The target is the UPF0225 protein CGSHiGG_04185 from Haemophilus influenzae.

Target sequence: MSEISTALSEDCPCQSSHHYADCCGKFHLRQAFPETAEQLMRSRYTAYVLKNIPYIVVTTVPSQQTLLKPRLLQEWADNTTWLGLEILKTESLTKTQSAVEFKAIFQGEECEQAHQERSIFVKIEDRWYFVDPTVSLPTMKQPCVCGSGKKFKHCCGGFL

Starting nanobody, numbered sequentially along the chain: EVQLVESGGGVVQPGGSLRLSCAASGFTIRYYNMYWYRQAAGIERELIARIGYIGFTTYVDSVKGRFTISRDNSENTMYLQMNSLRAEDTGLYYCAAARYLEEETEENFYWGQGTLVTVSS

All structures and changes in binding described here are computed predictions, not measurements.

## Candidate 1

What does Leu101Gly, in the binder's CDR3, do?

Result: It is predicted to diminish binding. Leu101 rests against the target's helical Leu72 and Leu73. With glycine the binder cannot be placed reliably, probably because that hydrophobic contact is gone. The starting design remains the template, the best design so far.

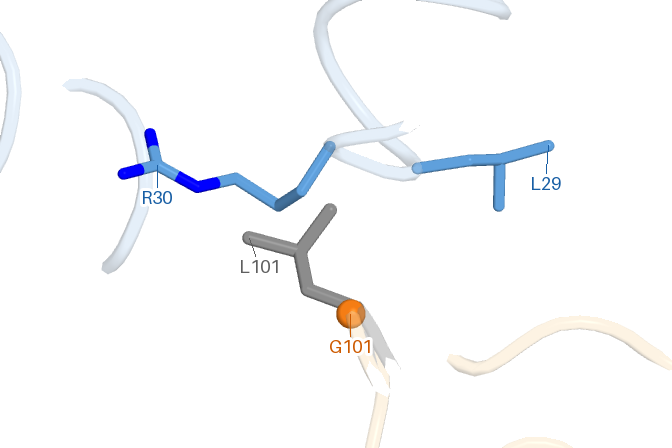
Leu101Gly near target Leu29 and Arg30, with the old binder overlaid on the new pose (old side chain gray, new residue orange, target blue). Each close-up shows one of several predicted models, with close polar atoms joined by dashes; the text follows the consensus of the predictions, so the two can differ.

## Candidate 2

How does Phe56Leu, in CDR2, fare?

Result: This is a slightly better predicted binder and becomes the template. Phenylalanine lies against target Phe106, Gly108 and Glu109, whereas leucine keeps just Phe106. An aromatic ring seems unnecessary here, though the contacts do not explain the gain.

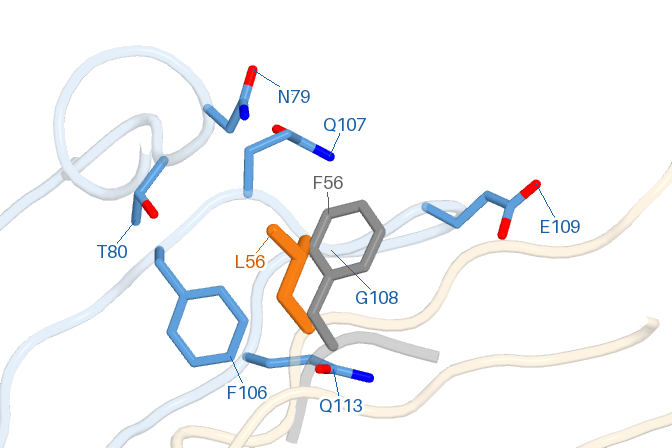
Phe56Leu beside target Phe106, Gly108 and Glu109.

## Candidate 3

What follows from Ile54Arg/Leu101Gln, in CDR2 and CDR3?

Result: The pair is predicted to diminish binding greatly. Ile54 nestles among target Trp76, Trp82, Phe106 and His115, and Leu101 meets the target's leucine pair. After the edits, no dependable complex emerges. Charged or polar groups probably suit these largely hydrophobic patches badly, but the two effects cannot be separated.

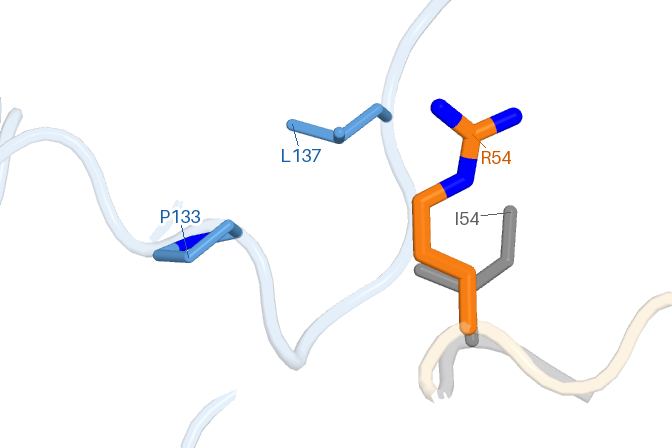
Ile54Arg near target Pro133 and Leu137, with the old binder overlaid on the new pose.

## Candidate 4

What about Gly52Val/Thr57Ala, both in CDR2?

Result: The candidate is a poorer predicted binder. In the template, Gly52 has no lasting contact with the target and Thr57 only grazes target Glu109. The edited binder's placement is uncertain, so the contacts leave the loss unexplained.

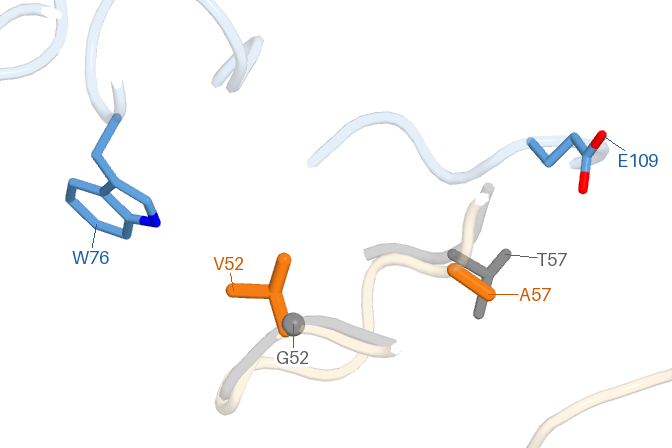
Gly52Val/Thr57Ala with target Trp76 and Glu109.

## Candidate 5

Does Arg30Tyr/Tyr100Arg, in CDR1 and CDR3, make a difference?

Result: Predicted binding is about the same, and the template stays. Arg30 brushes target Glu117, while Tyr30 skims the target from His115 to Arg118. Arg100 gives up tyrosine's contact with target Trp76, but stays against target Thr134 and hydrogen-bonds to it and to target Tyr48. Binder Tyr53 also gains contact with target His115, and binder Arg99 a hydrogen bond to the backbone of target Pro133. These gains may offset the lost aromatic contact.

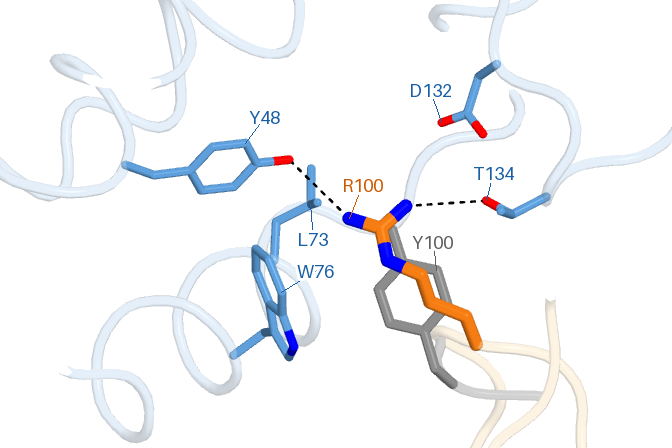
Tyr100Arg among target Tyr48, Trp76 and Thr134.

## Candidate 6

What does Gly52Val do alone?

Result: It makes a far poorer predicted binder, with no trustworthy placement. Since Gly52 has no steady target contact, the cause may lie within CDR2, where a branched side chain could distort the loop carrying Tyr53 and Ile54. Valine thus looks like the harmful edit in candidate 4.

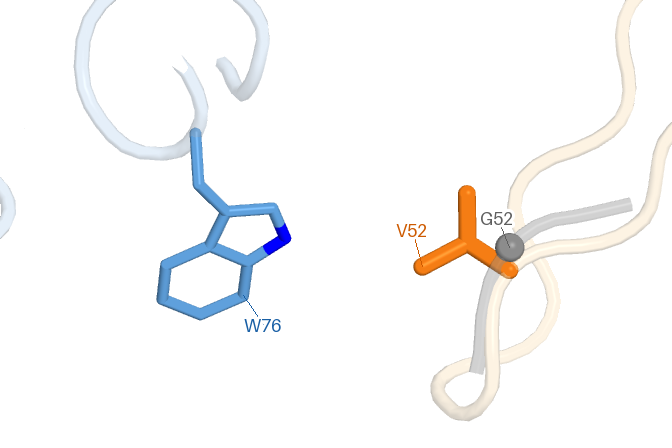
Gly52Val near target Trp76.

## Candidate 7

How does Arg30Leu/Arg99Tyr, in CDR1 and CDR3, compare?

Result: Predicted binding is essentially unchanged, and the edits are not kept. The binder sits differently, however. Leu30 lightly meets target Ile4, His28, Leu29 and Pro54 instead of Glu117. Arg99's hydrogen bond to the backbone of target Thr134 gives way to a glancing contact between Tyr99 and target Gln74. With the whole pose altered, the tie says little about either position.

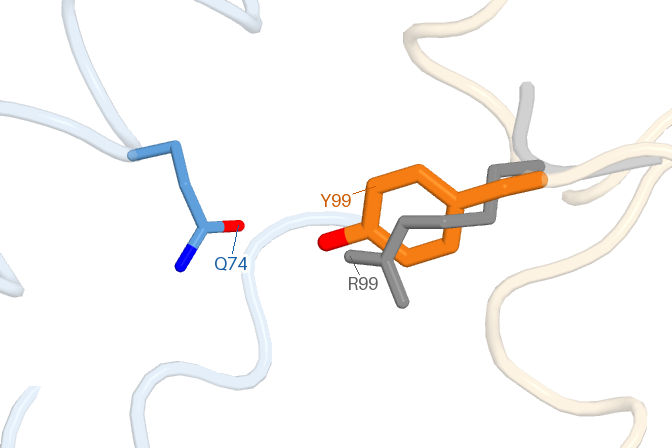
Arg99Tyr near target Gln74, with the old binder overlaid on the new pose.

## Candidate 8

And Arg30His/Arg99His, at the same positions?

Result: These edits are predicted to diminish binding sharply, and the new contacts are uncertain. Histidine, shorter and mostly neutral, may fail to reach the backbone of target Thr134 as Arg99 does. Arg30 has only a faint contact with target Glu117, but its replacement could also contribute.

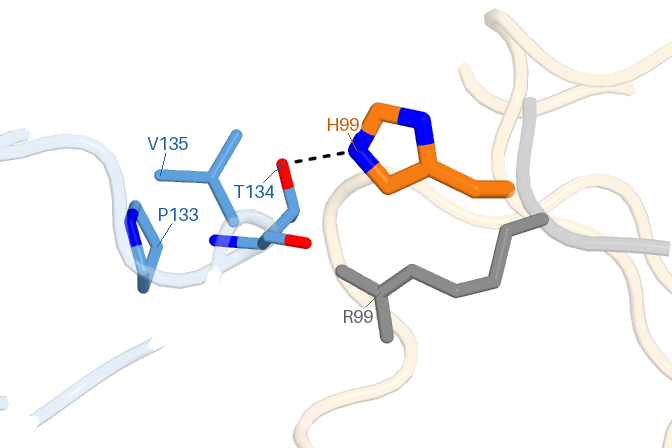
Arg99His beside target Pro133, Thr134 and Val135.

## Candidate 9

What comes of Tyr31Asn/Leu101Trp, in CDR1 and CDR3?

Result: The outcome is a much poorer predicted binder, without a convincing pose. Tyr31 covers Pro133 and Thr134 in a target loop, and Leu101 fits against target Leu72 and Leu73. Asparagine may offer too little surface, tryptophan too much bulk, or both.

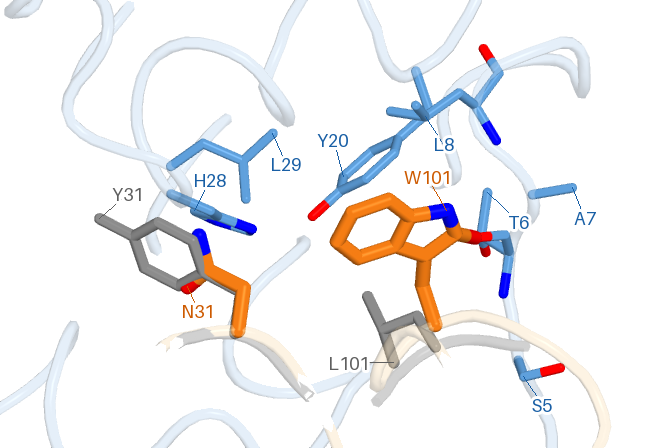
Tyr31Asn/Leu101Trp near target Leu8, Tyr20, His28 and Leu29, with the old binder overlaid on the new pose.

## Candidate 10

What is the effect of Asn33His, in CDR1?

Result: Binding is predicted to diminish. Asn33 has no consistent partner on the target, yet with histidine the complex is poorly defined. Direct contacts do not account for this.

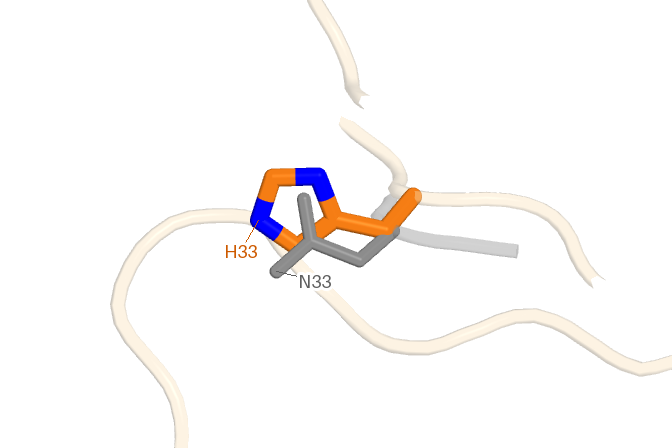
Asn33His, with no target residue close enough to be drawn.

## Candidate 11

What happens with Leu56Phe/Phe109Ala, in CDR2 and CDR3?

Result: This is a far poorer predicted binder. The template's Leu56 meets target Phe106, its Phe109 makes no stable target contact, and the candidate has no reliable pose. Phe56 is only slightly less favorable in the starting design, so suspicion falls on Ala109, perhaps too small to support CDR3, although that edit is not tested alone.

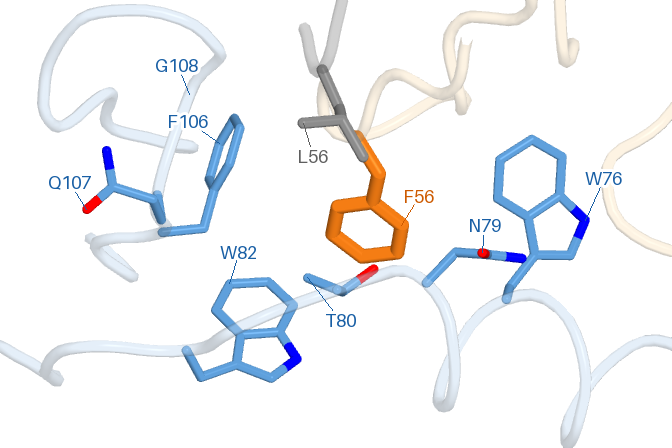
Leu56Phe among target Trp76, Asn79, Trp82 and Phe106.

## Candidate 12

How does the binder respond to Tyr31Ile/Arg99Ser, in CDR1 and CDR3?

Result: The pair is predicted to diminish binding heavily, leaving the pose unresolved. Isoleucine lacks the flat ring that lies over target Pro133 and Thr134, and serine is probably too short for arginine's backbone hydrogen bond. Either edit could loosen the hold on this target loop.

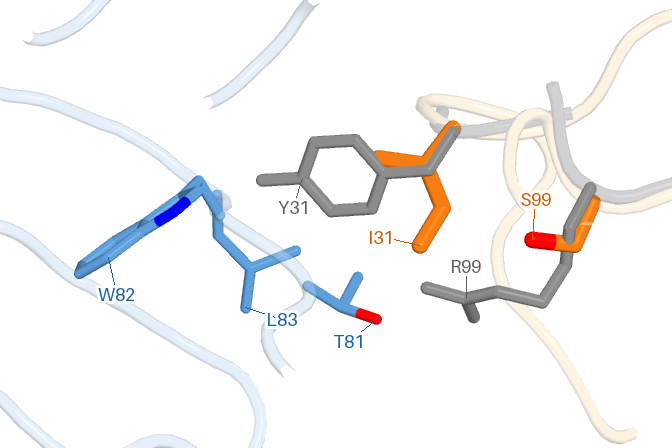
Tyr31Ile/Arg99Ser near target Thr81, Trp82 and Leu83, with the old binder overlaid on the new pose.

## Candidate 13

What about Thr57Ala/Tyr100His, in CDR2 and CDR3?

Result: Together they are predicted to boost binding greatly, and both enter the template. Ala57 grazes target Glu109 just as threonine does, and His100 keeps tyrosine's contacts with target Trp76 and Thr134. Elsewhere, binder Tyr53 gains contact with target His115 and binder Leu101 with target Trp76, while framework Lys64 loses its salt bridge to target Glu109. The smaller ring may let the loops settle closer, but neither edit can be credited alone.

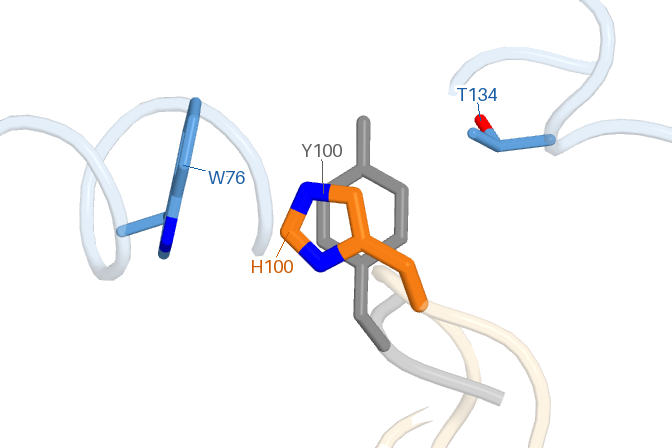
Tyr100His beside target Trp76 and Thr134.

## Candidate 14

How does Leu56Lys/Phe109Lys, in CDR2 and CDR3, fare?

Result: It is a better predicted binder and takes over as the template. Leu56 lies against target Phe106 and Gly108. Lys56 keeps the Phe106 contact and adds a hydrogen bond to the backbone of target Asn79, as suits a hydrocarbon stem with an amino tip. Binder position 109 has no steady target contact before or after. The new bond is a plausible cause, though the edits are not separated.

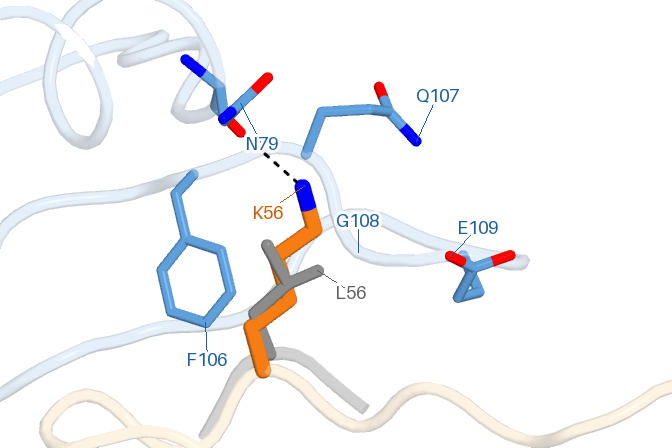
Leu56Lys with target Asn79, Phe106 and Gly108.

## Candidate 15

What does Lys56Phe/His100Gly, in CDR2 and CDR3, do?

Result: It is predicted to diminish binding steeply, and the template stands. Phenylalanine cannot make lysine's hydrogen bond to target Asn79, and glycine has no side chain to lay against target Trp76 and Thr134. Either loss could explain why no clear pose emerges.

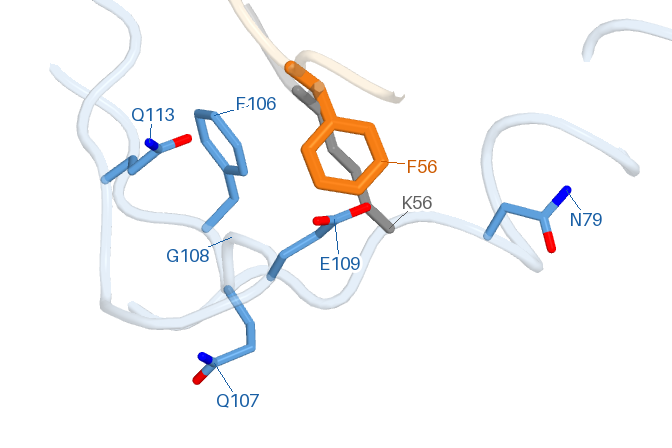
Lys56Phe near target Asn79, Phe106 and Glu109.

## The best design and what the target favors

Candidate 14 is the best overall and a far better predicted binder than the start, with an interface modelled at moderate confidence. It carries Phe56Lys/Thr57Ala/Tyr100His/Phe109Lys.

Final sequence: EVQLVESGGGVVQPGGSLRLSCAASGFTIRYYNMYWYRQAAGIERELIARIGYIGKATYVDSVKGRFTISRDNSENTMYLQMNSLRAEDTGLYYCAAARHLEEETEENKYWGQGTLVTVSS

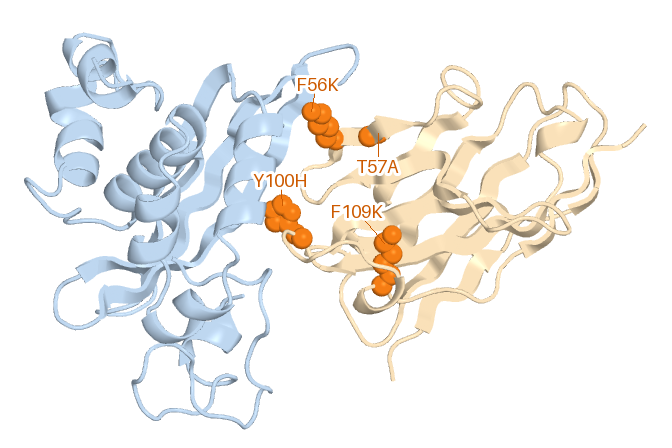
The final complex, with the target pale blue, the binder pale orange and the side chains that differ from the start as orange spheres.

The predictions favor a hydrophobic center: binder Ile54 among target Trp76, Trp82, Phe106 and His115, and binder Leu101 against target Leu72, Leu73 and Trp76. Rings surround it, with binder Tyr31 over target Pro133 and Thr134, binder His100 against target Trp76 and Thr134, and binder Tyr53 on target His115 and Thr134. At binder position 56, they favor a chain that can both lie along target Phe106 and hydrogen-bond to target Asn79.

Polar links complete the modelled interface. Binder Arg99 hydrogen-bonds to the target backbone, now at Val135. Binder Tyr53 hydrogen-bonds to target Glu117, and binder Glu102 and Glu103 form salt bridges with target Lys69 and Arg71, though no edit tests these three positions.

In the binder, the predictions argue most directly against valine at 52, histidine at 33 and glycine at 101. Paired edits also caution against arginine at 54, glutamine or tryptophan at 101, losing the ring at 31, histidine or serine at 99, glycine at 100 and alanine at 109.